The binder covered a mixed surface on its target, a DUF3768 domain-containing protein from a Pelagibius species. Two helical segments, a stretch of strands and the adjoining loops presented aromatic and aliphatic side chains among several acidic residues and a lysine.

The target sequence was: MTTTAQTDCGESGTNGATEAMRRVSIIGKQNDRYRSTLNGDAEIKGKIVTTPGIRENGPDFLMAALRAVRDFKEFSSDNDPYNEHEFGSVEVMGIKIFWKIDIYDAAYQYGSSKPADPSQSRRVLTLMLPIEY

The binder, an antibody Fv with a heavy chain (HC) and a light chain (LC), started as: VH: EVQLQESGPSLVKPSQTLSLTCSVTGDSVRRNGWSWIRKFPGNKLEYMGYIGIDGETAYHPSLKSRISITRDTSKNQHYLQLSSVTTEDTATYYCANTNRDYWGEGTLVTVSA VL: DIVLTQSPATLSVTPGDSVSLSCRASQSVGDLLHWYQQKSHESPRLLIKYASERMSGIPSRFSGSGSGTDFTLSINSVETEDFGMYFCQQISGNLATFGGGTKLEIK

Predicted complex (target, then binder):
């Protein structure tokens, strides 16, 4: 139960719109911290998951894929329309891969109701082949 | 419920461009990858290519000079163009997301003078 | 280029027979191989993912095995609704490819 649009706010009013914009900025920065540390951040917790397509390409490929995802910075309005930095595409050893961050509650059971609150949120970074998505 | 529907001409003359539309309901074209597959007479399948959620494409090497897969996320559609067709391009064409097992019904395109 | 060779091209059986369909890859694809069924006048249907993972709703008489280069789709006690085409597909690398198919037909 995870969506890439979970931080969009439909509330009206100036205070609601300002808070929604602040929440999006916070979530994007938290996603960057989580990814660039490969789940090594003391505050932003989660786990990393790989698909069979990633694993079957071998350990050298997996390590190269993790490094490419860690260092990823090529966000644009086309691939990151919500500015949450939750998805990317990168070529690794001649093979295109996708990565995606989903934000869950602390039990990994449902989508987080407060994705900007690290104490109530857990991130799952998934690496996959495009055809597996 | 996700539904995919191919539309386009059933008869195309040699040297023309084959253009097909896939209309998607029940899911977002922007949020998924989409493939085109064709079935030749004689029951052979060919994976023609895909467009990923990043908007980038990958194509079968034998088609790369003639194929284009594009999308219009505002219309929730994606498209196949195959230029310079010959009778060897006669096939049933499917749009799909094969990972989620979503398929259109297929459309027979005959290339004939 | 990864070539998938399916054999036999045609398999004629009586309902109740058990059969095995072969798919051989020209190089290792690990477990990155799927099986599809296509009946007459229908779209393909995904039966087995990743060599052995049966899709939800697929009868247990279908099973997949193998890894690397040699793969098998087994059908225990063929039913009349099983006749049609069967295709393997590899998803290793940047682009998927299909095998040539096996036609399962009534004897």
């Amino acid at each position: 139960m995870t969506t890439t649009a979970q931080t969009d706010c439909g509330e009206s009013g100036t205070n609601g719109a300002t808070e929604a914009m602040r929440r999006v900025s916070i979530i994007g920065k938290q996603n960057d911290r989580y990814r660039s540390t490969l789940n090594g951040d003391a505050e932003i917790k989660g786990k990393i998951v790989t698909t069979p397509g990633i694993r079957e390409n071998g350990p050298d490929f997996l390590m190269a894929a993790l490094r490419a995802v860690r260092d990823f910075k090529e966000f644009s309005s086309d691939n990151d329309p919500y500015n949450e930095h939750e998805f990317g595409s990168v070529e690794v050893m001649g093979i295109k891969i996708f990565w995606k961050i989903d934000i869950y509650d602390a039990a990994y059971q449902y989508g987080s109701s407060k994705p900007a609150d690290p104490s109530q949120s857990r991130r799952v970074l998934t690496l996959m082949l495009p055809i597996e998505y | 419920e996700v539904q995919l529907q191919e539309s386009g001409p059933s008869l195309v003359k040699p040297s023309q461009t084959l253009s097909l539309t896939c209309s998607v309901t029940g899911d977002s074209v922007r949020r998924n990858g989409w493939s085109w597959i064709r079935k030749f007479p004689g029951n052979k399948l060919e994976y023609m290519g895909y467009i990923g959620i990043d908007g980038e494409t990958a194509y079968h090497p034998s088609l790369k000079s003639r194929i284009s897969i594009t999308r219009d996320t505002s219309k929730n559609q994606h498209y196949l163009q195959l230029s310079s067709v010959t009778t060897e391009d006669t096939a049933t064409y499917y749009c799909a997301n094969t990972n989620r097992d979503y398929w259109g019904e297929g459309t027979l395109v005959t290339v004939s003078a | 280029d990864i070539v998938l060779t399916q054999s036999p091209a045609t398999l004629s059986v009586t309902p109740g027979d058990s059969v095995s369909l072969s798919c051989r890859a020209s190089q290792s694809v690990g477990d990155l191989l799927h099986w599809y069924q296509q009946k007459s006048h229908e779209s393909p249907r995904l039966l087995i993912k990743y060599a052995s993972e049966r899709m939800s709703g697929i009868p247990s008489r279908f099973s997949g095995s193998g890894s690397g280069t040699d793969f098998t789709l087994s059908i225990n006690s063929v039913e009349t609704e099983d006749f049609g085409m069967y295709f393997c597909q590899q998803i290793s690398g940047n682009l998927a490819t299909f095998g040539g198919g096996t036609k399962l037909e009534i004897k």

Positions are numbered sequentially along each chain, not by an antibody scheme. All structures and binding effects described here came from computational prediction, and none was measured in a laboratory.

At the start, CDR-H2 lay against target F87, S89, K96, F98, P130 and Y133, while CDR-H3 reached target E132. CDR-L1 and CDR-L2 covered the helix bearing target P52, G53 and E56, and both chains touched target I131. Each mutant was built on and compared with the baseline, the best design up to that point.

With G to F at HC position 52, the binder was expected to bind less tightly. This CDR-H2 glycine had only grazed target F98, and the mutant could not be placed on the target with confidence. There may have been no room for a ring, or the loop may have needed the backbone freedom of glycine. The glycine stayed.

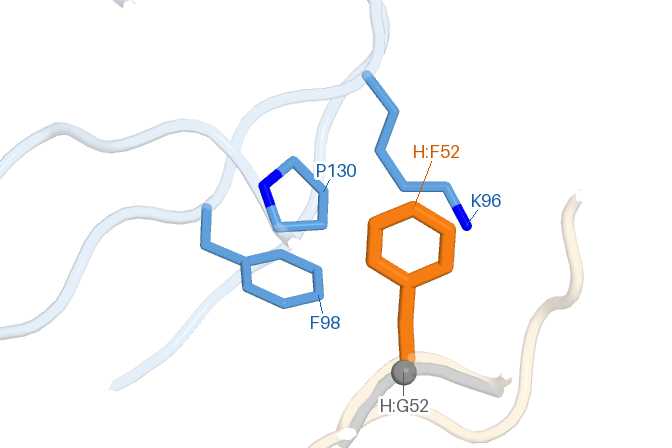
G to F at HC position 52, overlaid on the earlier pose near target K96, F98 and P130, with the old side chain gray, the new one orange and target residues blue. Only one of the repeated predictions is pictured each time, with dashes for its possible hydrogen bonds; the text follows the consensus of the predictions, so the two can differ.

If tested, Y to F at LC position 50 should come out far behind the baseline, the prediction said. This CDR-L2 tyrosine had rested against target P52 and hydrogen-bonded to target E132. Phenylalanine kept the ring and lacked only the hydroxyl, yet no reliable binding arrangement emerged. That suggested an important role for the hydrogen bond, and the tyrosine was retained.

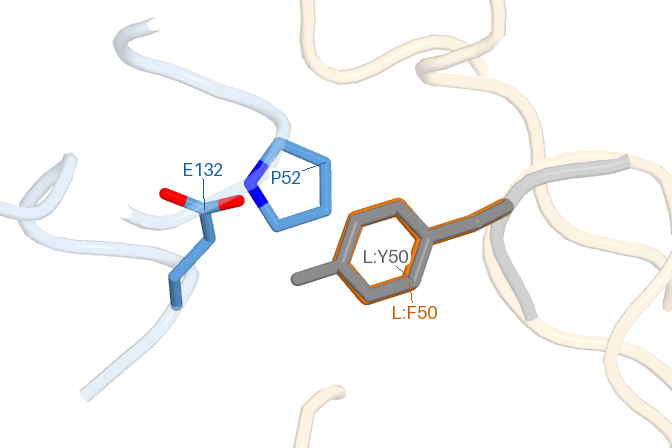
Y to F at LC position 50, overlaid on the earlier pose, with target P52 and E132.

D to S at LC position 31 versus the baseline gave the mutant the advantage in predicted binding. The aspartate, in CDR-L1, had held a negative charge close to that of target E56. Serine instead hydrogen-bonded to E56 through both its side chain and its backbone. A likely repulsion had given way to a favorable polar contact, and this mutant became the baseline.

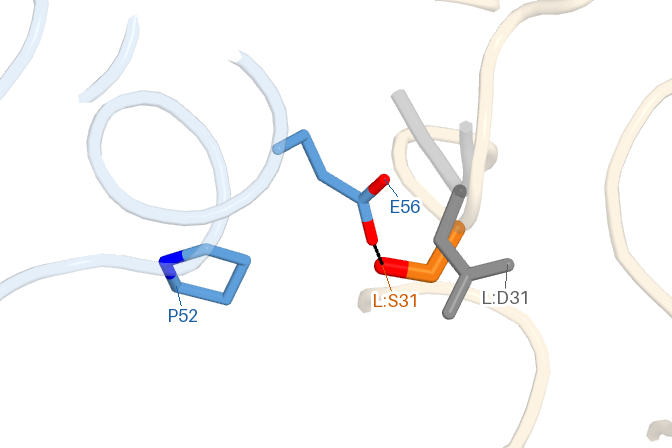
D to S at LC position 31, with target P52 and E56.

Modeling suggested that, upon mutation of I to V at HC position 53, the binder roughly retained its affinity for the target. Both side chains sat against the aromatic cluster of target F87, F98 and Y133. The extra carbon of isoleucine apparently added little at this CDR-H2 position, and the baseline did not change.

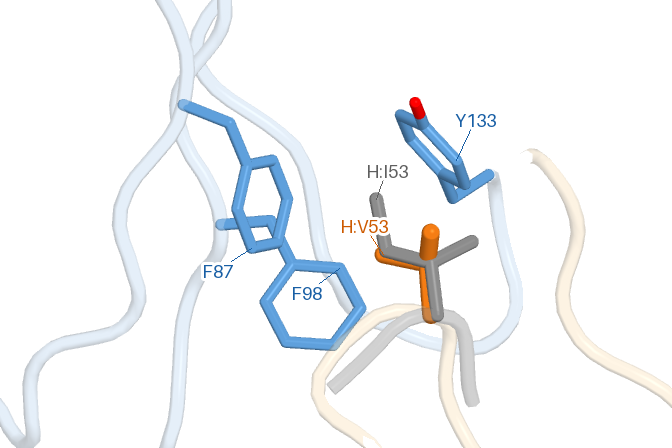
I to V at HC position 53, with target F87, F98 and Y133.

Predicted engagement of the target by the mutant with D to K at HC position 54 waned. The CDR-H2 aspartate had formed a salt bridge with target K96 and touched F98. Lysine paired with target E86 and touched F87 instead, while HC E56 gained contact with target F98 and LC N94 with target I95. These additions seemingly could not repay the loss of the K96 pairing, so the aspartate stayed. A new salt bridge has to be weighed against the one it replaces.

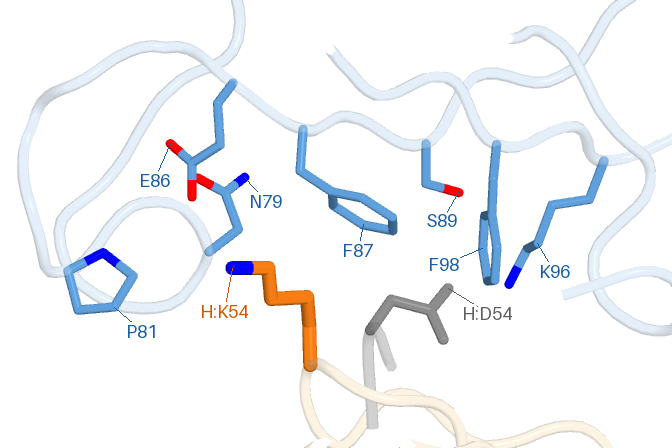
D to K at HC position 54, with target residues including E86, F87, K96 and F98.

With A to Y at HC position 58, the binder was expected to bind about as tightly as before. The alanine, in CDR-H2, had made no consistent contact, whereas tyrosine leaned on target K96. The added contact brought no clear benefit, and the mutation was not kept.

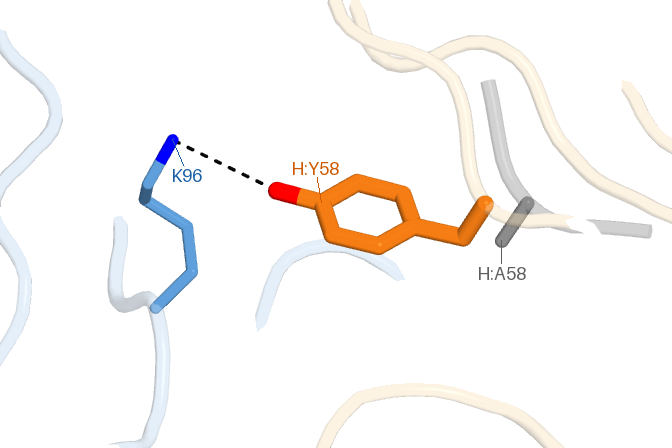
A to Y at HC position 58, with target K96.

Were Y to D at LC position 50 tested, it was predicted to fall far behind the baseline. The tyrosine's contacts with target P52 and E132 gave way to a complex too uncertain to interpret. Aspartate offered no ring to cover the proline and would probably have repelled the glutamate. It was discarded.

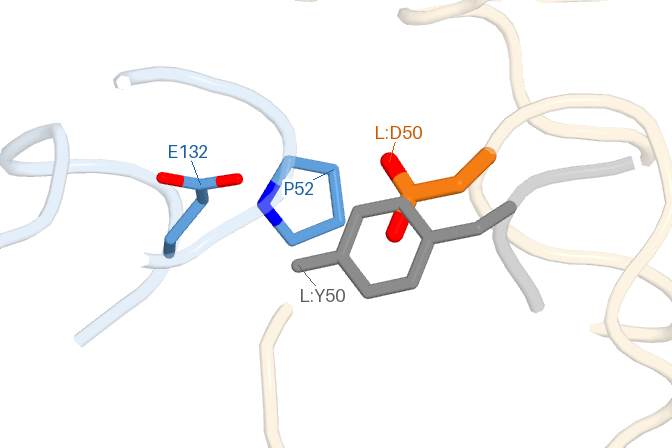
Y to D at LC position 50, with target P52 and E132.

S to E at LC position 31 versus the baseline left the advantage in computed binding with the baseline. Glutamate preserved the backbone hydrogen bond to target E56, but lost the side-chain bond and brought like charges together again. New contacts of HC D54 with target S89 and of LC Y50 with target E132 did not make up the difference. Both acidic residues had now trailed serine, which pointed to charge repulsion, and serine remained.

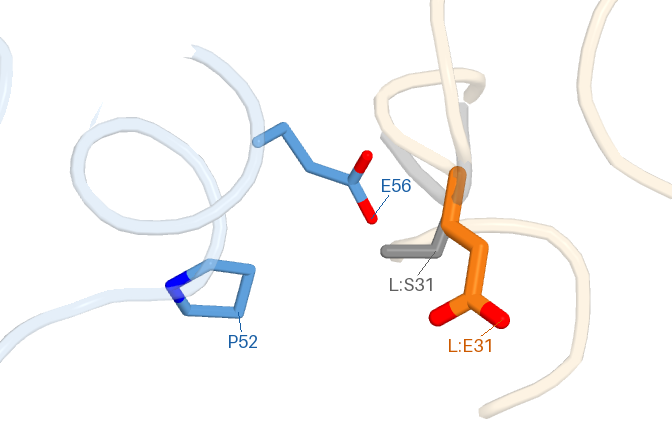
S to E at LC position 31, with target P52 and E56.

Modeling suggested that, upon mutation of Y to F at LC position 50, this time with LC S31 present, the binder lost much of its affinity. Again no dependable placement was found. The improved CDR-L1 evidently could not compensate for removing the hydroxyl that bonded to target E132, and the baseline stood.

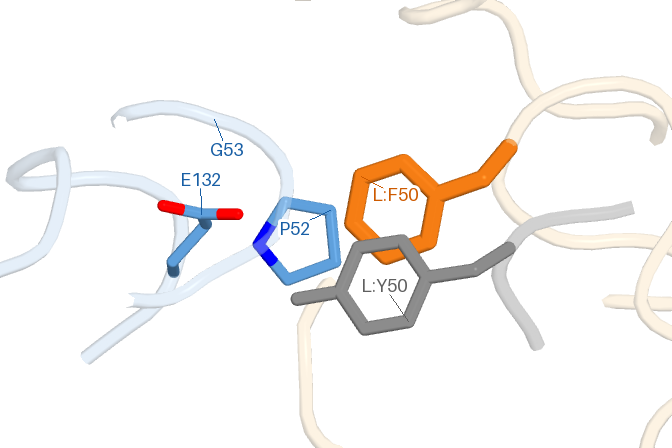
Y to F at LC position 50, with target P52, G53 and E132.

Computed engagement of the target by the mutant with Y to M at LC position 50 fell sharply. Its position on the target was uncertain, so no new contacts could be assigned. Methionine was hydrophobic, but supplied neither the flat ring that had met target P52 nor a hydrogen-bond donor for target E132. That plausibly explained the loss, and tyrosine was kept.

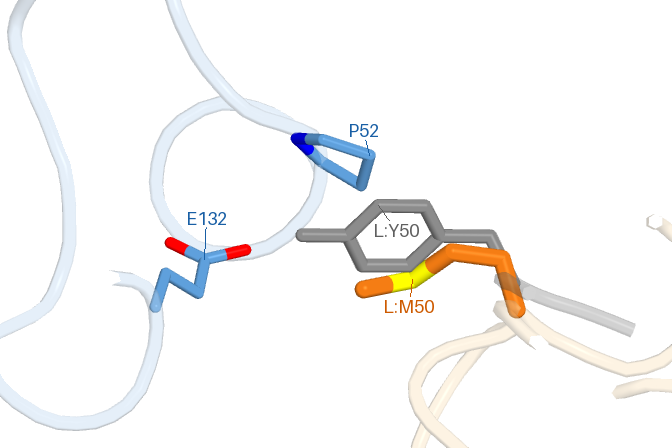
Y to M at LC position 50, with target P52 and E132.

With D to I at HC position 101, the binder was expected to bind more tightly. Neither residue made lasting contact with the target, so direct contacts did not explain the gain. Its CDR-H3 neighbors changed, however. HC N99 gave up target E132 for a backbone-to-backbone hydrogen bond with target Y133, and HC T98 also bonded to the Y133 backbone. Elsewhere, HC D54 gained contact with target S89. The mutation may have reshaped the loop, or removed an unhelpful negative charge from a binder facing an acidic surface. This mutant became the baseline.

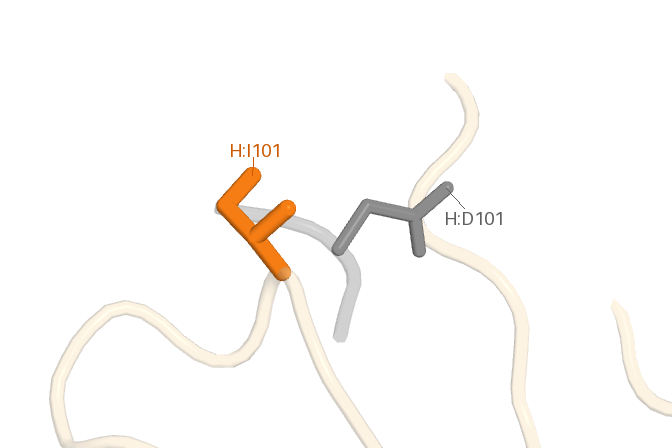
D to I at HC position 101, with no target residue near enough to be drawn.

If tested, I to R at HC position 53 should come out ahead of the baseline, according to the prediction. Arginine lost the contact with target F98 but still lay against F87 and Y133, and it added a salt bridge to target E86 and a hydrogen bond to Y133. HC R31 also gained a backbone hydrogen bond to target Y133, and HC E56 a salt bridge with target K96. Valine had merely preserved the packing, whereas arginine apparently packed with its long stem and reached polar partners with its charged tip. The mutation was carried forward.

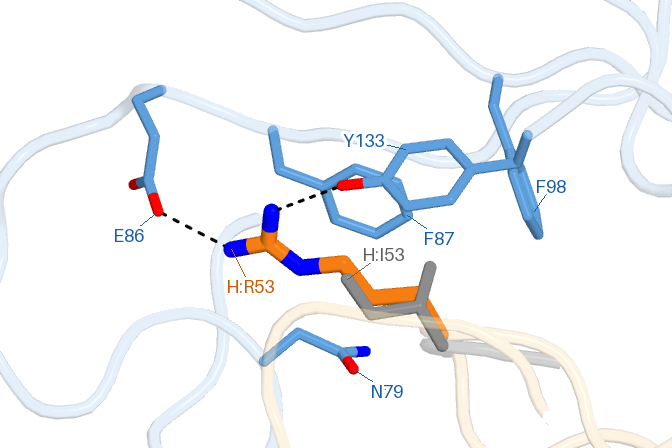
I to R at HC position 53, with target N79, E86, F87, F98 and Y133.

V to E at LC position 29 versus the baseline was about a tie in predicted binding. Both CDR-L1 residues only brushed target E56, and LC I91 lost a contact with target E132. An acid was tolerated here, perhaps because it was less directly exposed to target E56 than one at position 31. The valine stayed.

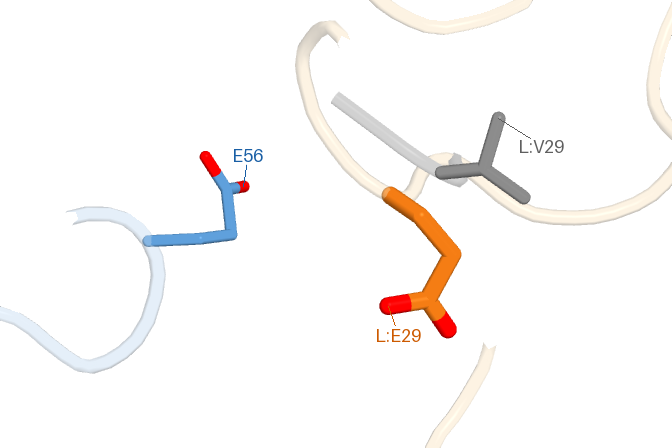
V to E at LC position 29, with target E56.

Modeling suggested that, upon mutation of S to M at LC position 31, the binder kept about the same affinity. Methionine lost the side-chain hydrogen bond to target E56, retained the backbone one, and settled against target P52 and E56. HC R30 also gained a hydrogen bond to the backbone of target D78. Packing may have substituted for the lost bond, or avoiding a negative charge may have been what mattered most. Serine was retained.

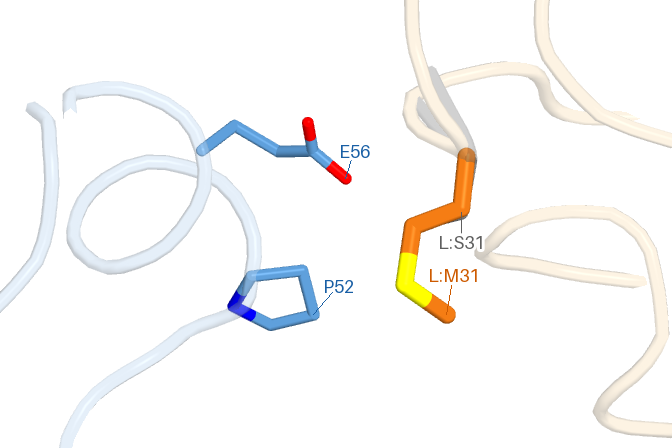
S to M at LC position 31, with target P52 and E56.

The best design therefore combined D to S at LC position 31, D to I at HC position 101 and I to R at HC position 53. It was predicted to bind far better than the starting Fv, with a confidently modeled interface.

Its sequence was: VH: EVQLQESGPSLVKPSQTLSLTCSVTGDSVRRNGWSWIRKFPGNKLEYMGYIGRDGETAYHPSLKSRISITRDTSKNQHYLQLSSVTTEDTATYYCANTNRIYWGEGTLVTVSA VL: DIVLTQSPATLSVTPGDSVSLSCRASQSVGSLLHWYQQKSHESPRLLIKYASERMSGIPSRFSGSGSGTDFTLSINSVETEDFGMYFCQQISGNLATFGGGTKLEIK

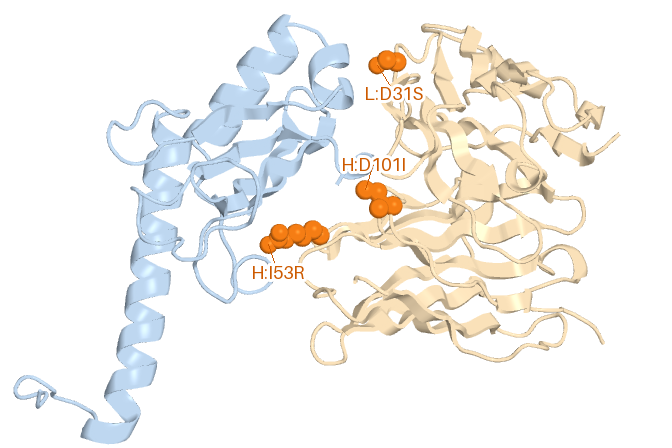
The whole final complex, with the target pale blue, the binder pale orange and the side chains that differ from the start as orange spheres.

Against this target, the predictions favored packing combined with matched polar groups. On the LC, they favored tyrosine at position 50, meeting target P52 and E132, and an uncharged residue such as serine or methionine at position 31, beside target E56. On the HC, they favored arginine at position 53 to span target F87, Y133 and E86, and aspartate at position 54 to pair with target K96. Isoleucine was preferred to aspartate at HC position 101, possibly because it helped CDR-H3 meet the Y133 backbone. HC Y47, HC Y50, LC I91 and LC A96 surrounded target I131, although their preferences were never probed. The predictions disfavored phenylalanine in place of HC G52, lysine at HC position 54, an acid at LC position 31 and, most strongly, every replacement tried for LC Y50.